# Antibody Fv design against a DUF2249 domain-containing protein

The target is a DUF2249 domain-containing protein from Betaproteobacteria.

Target sequence: MSPRDLRGLVPPEPMEIILDDVDNGSSGQQLTYVLPHFPGPLIPLLQQRKVSFDSEMLPDMSGVVLKLVLP

Starting Fv, numbered sequentially along each chain: VH: EVQLVESGGGLVKPGGSLRLSCAASGFTFSDYYMHWVRQTPEKRLEWVATINKDGIYTYFPDSVKGRFTISRDNAKNSLYLQMNSLRAEDTAVYYCARENLSDDLLGDMGLDVWGQGTTVTVSS VL: DIVMTQTPLSLSVTPGQPASISCKSSQRVSKKGLPTYLNWYLQKPGQSPQLLIYYASNRFSGVPDRFSGSGSGTDFTLKISRVEAEDVGVYYCMQTFHTPYTFGGGTKVEIK

A model of the two together, with the target as the first chain:
Amino acid sequence: MSPRDLRGLVPPEPMEIILDDVDNGSSGQQLTYVLPHFPGPLIPLLQQRKVSFDSEMLPDMSGVVLKLVLP
Amino acid sequence: EVQLVESGGGLVKPGGSLRLSCAASGFTFSDYYMHWVRQTPEKRLEWVATINKDGIYTYFPDSVKGRFTISRDNAKNSLYLQMNSLRAEDTAVYYCARENLSDDLLGDMGLDVWGQGTTVTVSS
Amino acid sequence: DIVMTQTPLSLSVTPGQPASISCKSSQRVSKKGLPTYLNWYLQKPGQSPQLLIYYASNRFSGVPDRFSGSGSGTDFTLKISRVEAEDVGVYYCMQTFHTPYTFGGGTKVEIK
């Protein structure tokens, strides 16, 4: 369950990657990402897909860890 | 008035180097992703480089990766393109362009401001 | 790489008549819930490109409403409802969904 760091990718690649993983993943699968900031635009898309999510700031405040659990 | 002005183009031999500059005015430069786009003599448009708001992340197509470097100085409202190991295929008019403002994760709402371009000719 | 194919290569249009330009991508330039990353530009003679349409169908500020963009998936269209003399130039589509970002080859519009 190693976090996938997406901070070096040009938008919209981070969102495409997360949504591909969500759409192609298995029920109950856990996915973890690092993003440059809280992913506001992604939240409605996760809710529409019934994905559970939680986020927390990295200790050095360089980004956000986003944790997903697929339905 | 929102403006981008490129400079630094010229004639250079293959294998040589050239540094392009782009001066920005009329907007908060540090709020925007910036790009370089070139137009070949055949009038094809090619994306060359992208840099994020604070200059930490840069992006290039394989055709220029390792040879070109994009940078910015937000205190001077300036964008730069360092071009090394130049080839005849790099001959083009080089534009700097501003990406229309969007959330960092959604991305591009088009390149809404372009400079006038600066011409680079790579020839023996 | 996503290849963008524009047709026709050129158009000769009587003033006041409609024009239609096709842009086809080799792959989808969207995903469900995200915008469609397809932009249209006009380059008038002797000028830099200017943005007309972003996200496939959104007119950029100041662009006349005779310009409209449409399409989804891989098939996109720019329409000019009544061509005017100032619309002369080369039109380019561009995708910004996947790097490398790529342009279509251009469609030249002339008045005749």

All structures and outcomes here are computed predictions, plausible but not verified by measurement.

## Trial 1: heavy Leu106Tyr

In simulations of the complex, the heavy Leu106Tyr variant is predicted to bind less favorably than the starting design, which remains the reference. The CDR-H3 leucine rests against target Met15 and Pro41, while the tyrosine variant cannot be placed reliably. A polar hydroxyl may suit this nonpolar patch poorly.

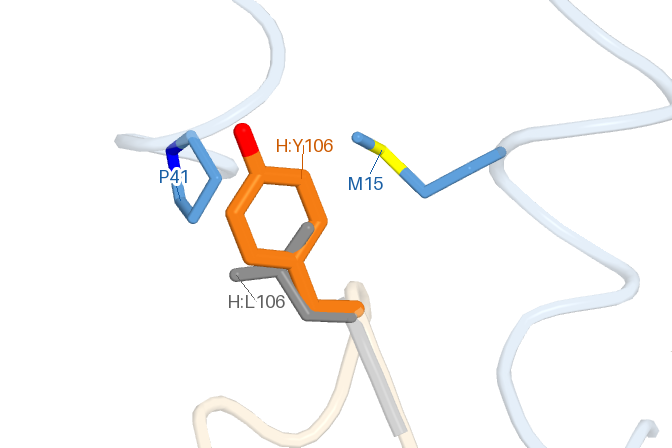
Heavy Leu106Tyr, with the old side chain in gray, the new one in orange, and target Met15 and Pro41 in blue. These views use one predicted model apiece and draw its polar contacts as dashes; the discussion ignores those that don't recur across predictions.

## Trial 2: light Lys31Arg

With light Lys31Arg installed, the Fv is predicted to be a roughly equivalent binder. Both CDR-L1 side chains touch target Glu16, Leu19 and Asp20 and form salt bridges with Asp20 and Asp23. Target Glu16 gains salt bridges to light Arg31 and Arg28 but loses its hydrogen bond to light His98. These changes may offset each other, and lysine stays.

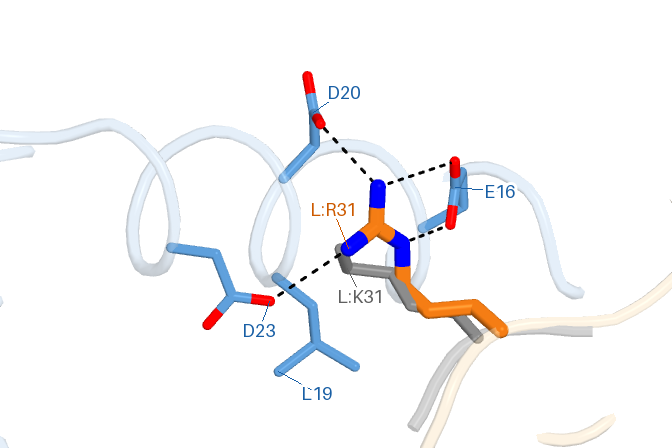
Light Lys31Arg beside target Glu16, Leu19, Asp20 and Asp23.

## Trial 3: heavy Leu106Phe

In the modelled complex, heavy Leu106Phe is about affinity-neutral and is not kept. Phenylalanine meets target Met15 and Pro41 just as leucine does, so its extra bulk seems to add little. Elsewhere, heavy Tyr59 gains a hydrogen bond to the target Gly8 backbone, while heavy Asp103 leaves target Pro41.

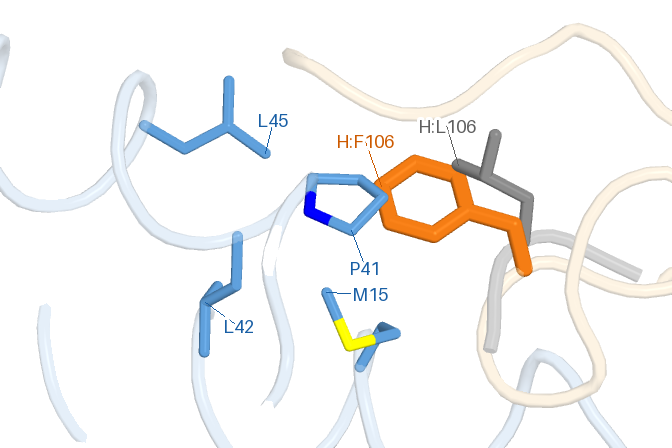
Heavy Leu106Phe with target Met15, Pro41, Leu42 and Leu45.

## Trial 4: heavy Tyr33Phe

Against the reference, heavy Tyr33Phe keeps predicted affinity near baseline. Either ring at this CDR-H1 position lies against target Pro11, and no other contact changes, suggesting that the hydroxyl is dispensable. Tyrosine stays.

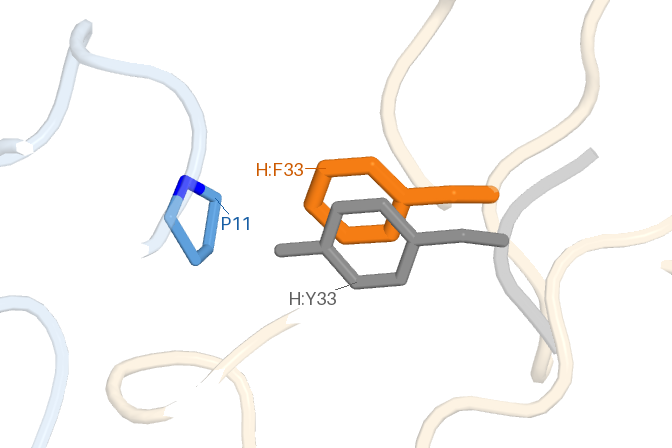
Heavy Tyr33Phe beside target Pro11.

## Trial 5: heavy Tyr59Trp

Heavy Tyr59Trp yields a binder expected to grip the target more firmly, and it becomes the reference. In CDR-H2, tryptophan retains tyrosine's contacts with target Leu9 and Val10, reaches Gly8 and hydrogen-bonds to its backbone. The broader indole probably covers this target loop better. Meanwhile, light Thr99 replaces light Tyr101 against target Val10, and heavy Asp103 leaves target Pro41.

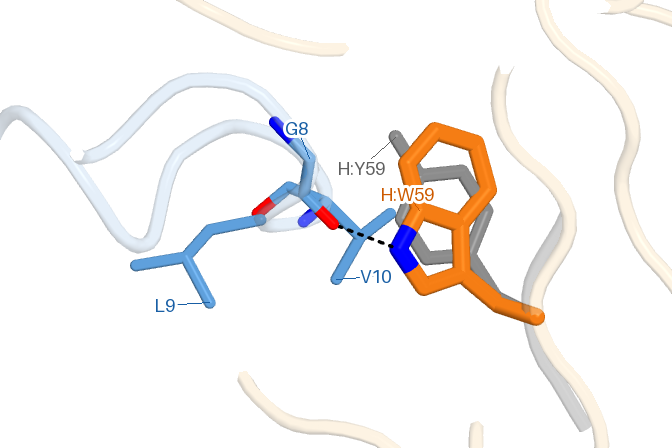
Heavy Tyr59Trp with target Gly8, Leu9 and Val10.

## Trial 6: heavy Leu105Ile

With heavy Leu105Ile installed, the Fv is predicted to be an inferior binder, so leucine stays. This CDR-H3 position keeps target Met15, Pro36, His37 and Pro39 but loses Pro14, while heavy Asp103 regains target Pro41. Isoleucine branches closer to the backbone and may fill the site less well despite being similarly hydrophobic.

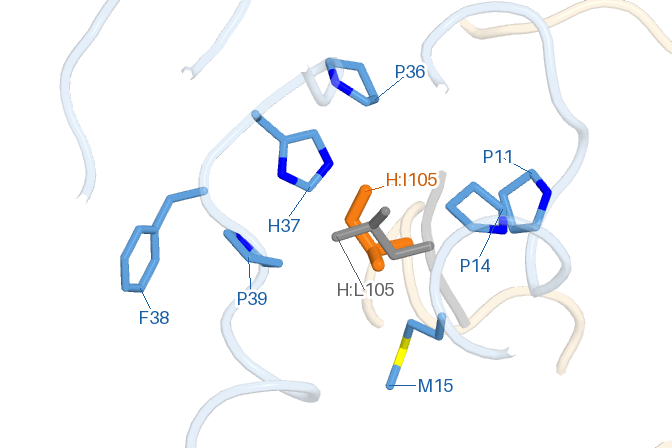
Heavy Leu105Ile among target residues including Pro14, Met15, Pro36, His37 and Pro39.

## Trial 7: light Tyr37Arg

For the modelled complex, light Tyr37Arg is a strongly affinity-reducing swap and is dropped. The CDR-L1 tyrosine sits against target Pro12, whereas the arginine variant has no dependable placement. Aromatic faces pair well with proline rings, and a flexible, charged chain is probably a poor substitute.

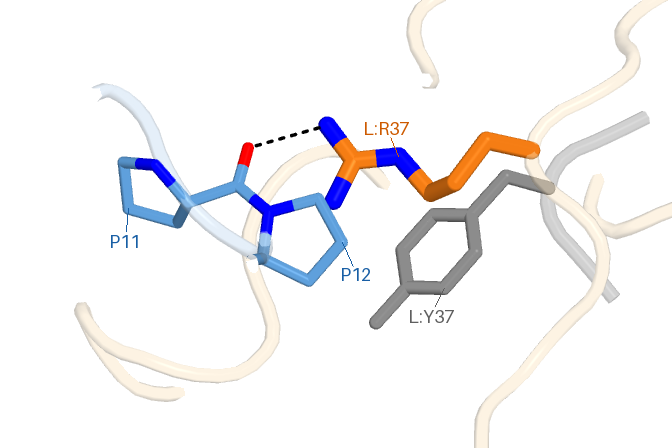
Light Tyr37Arg beside target Pro11 and Pro12.

## Trial 8: heavy Gly107Ser

With the reference as baseline, heavy Gly107Ser lowers computed affinity. The CDR-H3 glycine only grazes target Pro11; serine makes fuller contact, and heavy Asp103 picks up target Pro41. These gains do not explain the decline. The loop may need the backbone freedom of glycine, which stays.

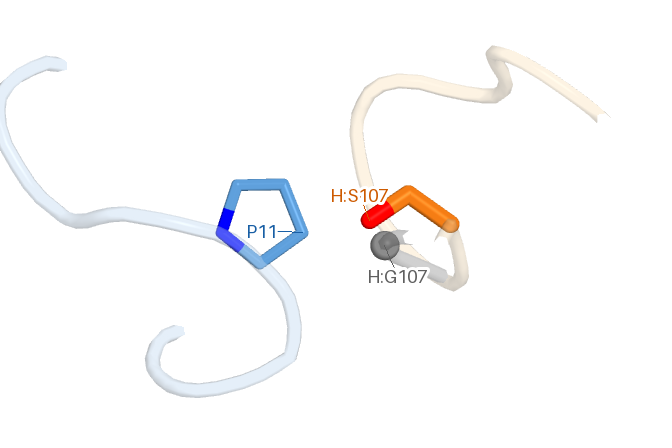
Heavy Gly107Ser next to target Pro11.

## Trial 9: heavy Trp59Ile

Heavy Trp59Ile yields a binder predicted to grip far less firmly than the reference. Tryptophan covers target Gly8, Leu9 and Val10 and hydrogen-bonds to the Gly8 backbone, while the isoleucine variant's geometry is uncertain. Lacking both a broad ring and a side-chain donor is the likely cost, and tryptophan stays.

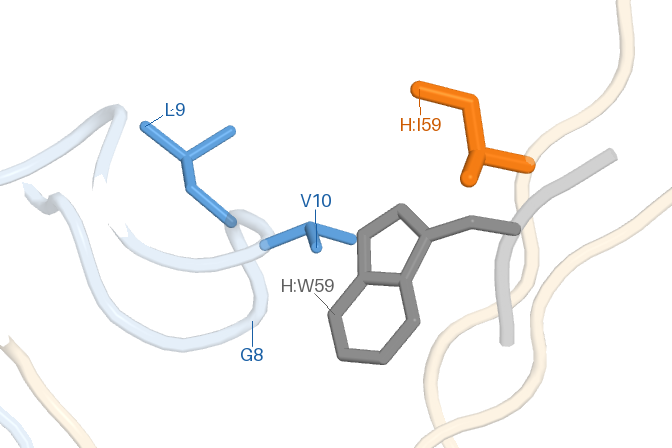
Heavy Trp59Ile with target Gly8, Leu9 and Val10.

## Trial 10: heavy Asp103Thr

In simulations, the heavy Asp103Thr variant is predicted to bind less favorably than the reference and is set aside. The CDR-H3 aspartate just brushes target Pro11. Threonine settles against target Pro41, but light Thr99 loses target Val10. That exchange gives no clear reason for the result.

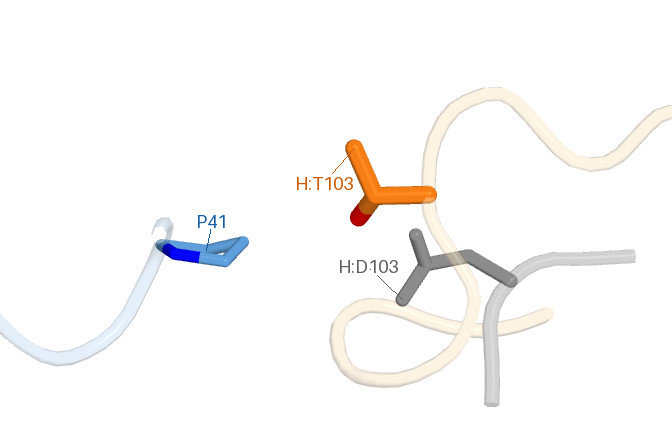
Heavy Asp103Thr beside target Pro41.

## Trial 11: heavy Leu105Phe

With heavy Leu105Phe installed, the Fv is predicted to be a superior binder and becomes the reference. Phenylalanine gives up target Pro14, keeps Met15, Pro36, His37 and Pro39, and adds Leu35, Phe38 and Pro41. Neighboring heavy Asp104 also gains a hydrogen bond to target His37. The flat ring seems to fill this largely nonpolar site better. Since isoleucine also loses target Pro14, that loss alone is unlikely to decide the outcome.

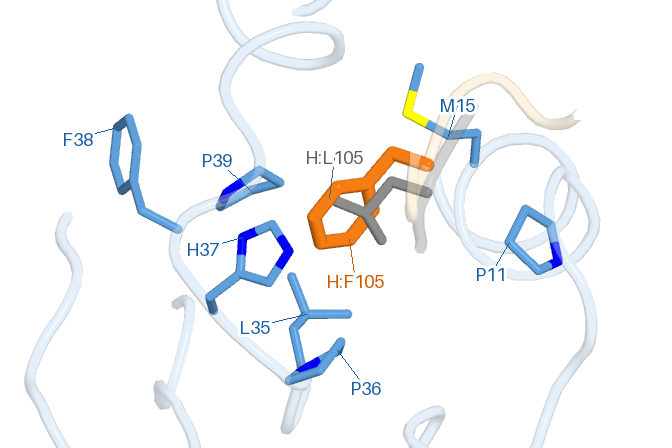
Heavy Leu105Phe with target Pro11, Met15 and Leu35 through Pro39.

## Trial 12: heavy Tyr57Asp

In the computed complex, heavy Tyr57Asp is roughly affinity-neutral and is not carried forward. The CDR-H2 tyrosine touches target Arg7 and Gly8. Aspartate keeps only Gly8 and forms no salt bridge with Arg7, despite their opposite charges. The ring's contact with that arginine appears to matter little.

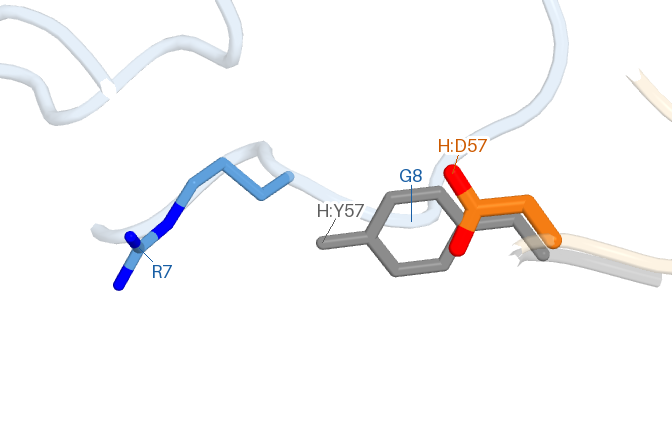
Heavy Tyr57Asp beside target Arg7 and Gly8.

## Trial 13: light Leu34Gly

Relative to the reference, light Leu34Gly sharply lowers predicted affinity. The CDR-L1 leucine leans on target Met15 and Leu19, while glycine scarcely reaches Leu19. Heavy-chain contacts also rearrange: some appear, but heavy Tyr33 loses target Pro11 and heavy Asp104 loses target His37. Leucine stays, and probably both covers the target helix's nonpolar face and steadies the wider interface.

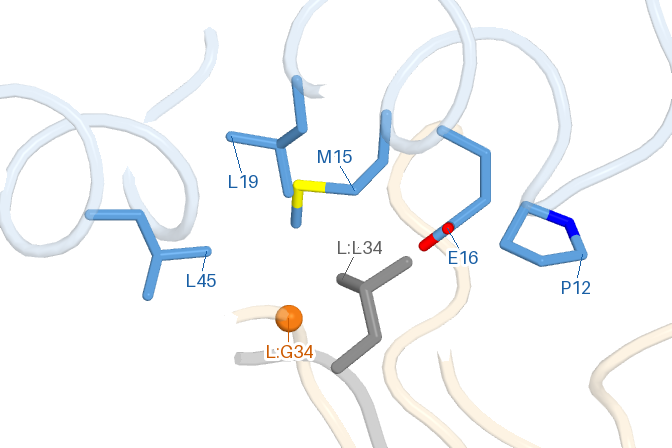
Light Leu34Gly with target Pro12, Met15, Glu16, Leu19 and Leu45.

## Trial 14: light Tyr37Val

Light Tyr37Val yields a binder expected to hold the target far less firmly, so tyrosine stays. Valine makes only glancing contact with target Pro12, on which the tyrosine rests. Together with the arginine result, this suggests that neither hydrophobicity nor length alone replaces the ring.

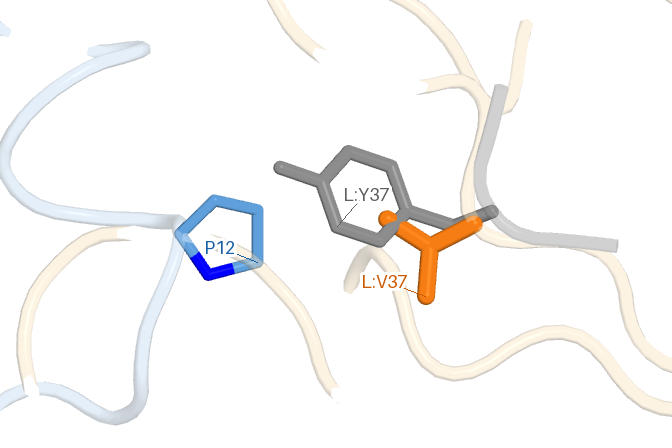
Light Tyr37Val next to target Pro12.

## Trial 15: heavy Trp59Glu

In simulations, the heavy Trp59Glu variant is predicted to bind far less favorably than the reference and is dropped. Tryptophan lies on target Leu9 and Val10 and hydrogen-bonds to the Gly8 backbone; glutamate gives no trustworthy arrangement. Like isoleucine, it lacks the ring and donor, and its charge probably suits these nonpolar neighbors poorly.

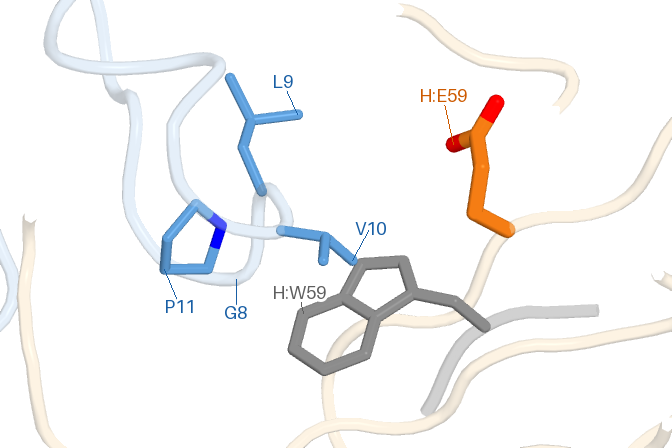
Heavy Trp59Glu with target Gly8, Leu9, Val10 and Pro11.

## Trial 16: light Lys32Tyr

With light Lys32Tyr installed, the Fv is predicted to be a stronger binder and becomes the reference. The CDR-L1 lysine only skims target Leu19 and Arg49. Tyrosine lies along target Glu16, Leu19 and Asp20, hydrogen-bonds to Asp20 and makes a backbone hydrogen bond to Arg49. Light Lys31 gives up target Leu19 and Asp20, including the Asp20 salt bridge. A ring with a polar tip seems to suit this partly nonpolar, partly acidic helix enough to outweigh that loss.

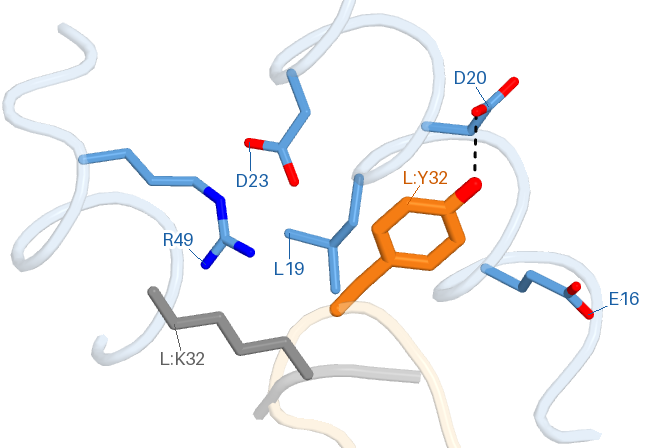
Light Lys32Tyr with target Glu16, Leu19, Asp20, Asp23 and Arg49.

## Trial 17: heavy Leu106Phe

On the current reference, heavy Leu106Phe is modelled as strongly affinity-reducing, so leucine stays. Leucine here touches target Pro41, and phenylalanine adds Met15. However, light Tyr32 loses its packing against target Glu16 and Leu19 and its hydrogen bond to Asp20, while light Lys31 recovers its salt bridge there. The same swap is about neutral in trial 3, so the ring may be harder to accommodate once heavy Phe105 and light Tyr32 are present.

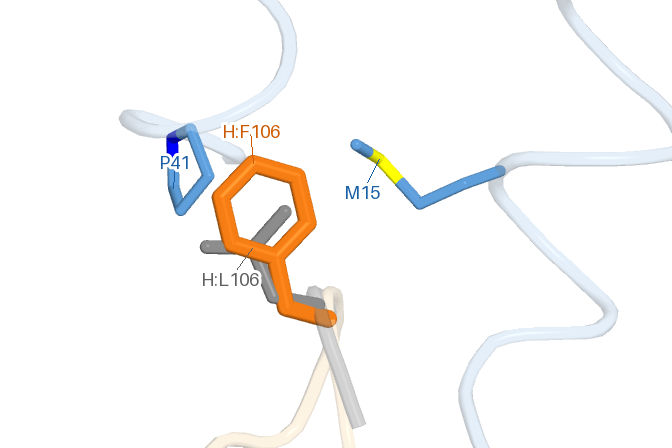
Heavy Leu106Phe beside target Met15 and Pro41.

## Final design

The best design carries heavy Tyr59Trp, heavy Leu105Phe and light Lys32Tyr. It is predicted to bind far better than the start, with a confidently modelled interface.

Final sequence: VH: EVQLVESGGGLVKPGGSLRLSCAASGFTFSDYYMHWVRQTPEKRLEWVATINKDGIYTWFPDSVKGRFTISRDNAKNSLYLQMNSLRAEDTAVYYCARENLSDDFLGDMGLDVWGQGTTVTVSS VL: DIVMTQTPLSLSVTPGQPASISCKSSQRVSKYGLPTYLNWYLQKPGQSPQLLIYYASNRFSGVPDRFSGSGSGTDFTLKISRVEAEDVGVYYCMQTFHTPYTFGGGTKVEIK

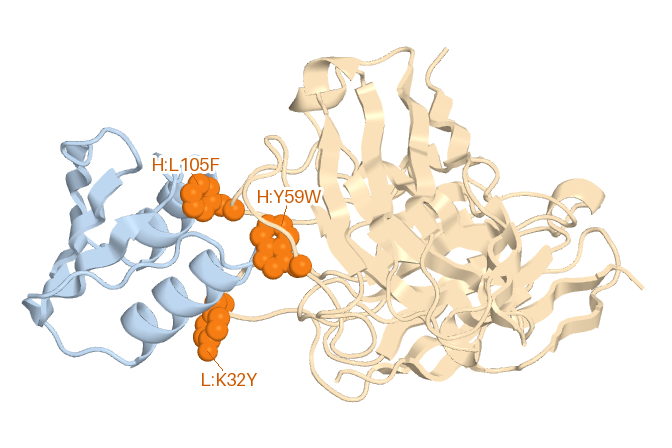
The final complex, with the target in pale blue, the binder in pale orange and the side chains that differ from the start as orange spheres.

## What this target wants

The predictions favor aromatic side chains at separate patches: heavy Trp59 along target Gly8 to Val10, with a backbone hydrogen bond; heavy Phe105 against target Met15, Leu35 to Pro39 and Pro41; and light Tyr32 on the target helix around Leu19 and Asp20. They also favor keeping light Tyr37 on target Pro12 and the hydrophobic light Leu34 on target Met15 and Leu19. Heavy Phe33, heavy Asp57 and light Arg31 appear tolerated where tried, without benefit.

The predictions disfavor trading the rings at heavy 59 or light 37 for charged or branched aliphatic side chains, or stripping light 34 to glycine. In CDR-H3, they favor keeping heavy Asp103, Leu106 and Gly107 and avoiding isoleucine at 105. Added bulk is not uniformly useful: a ring at heavy 106 is at best neutral, and its predicted cost depends on the swaps already in place.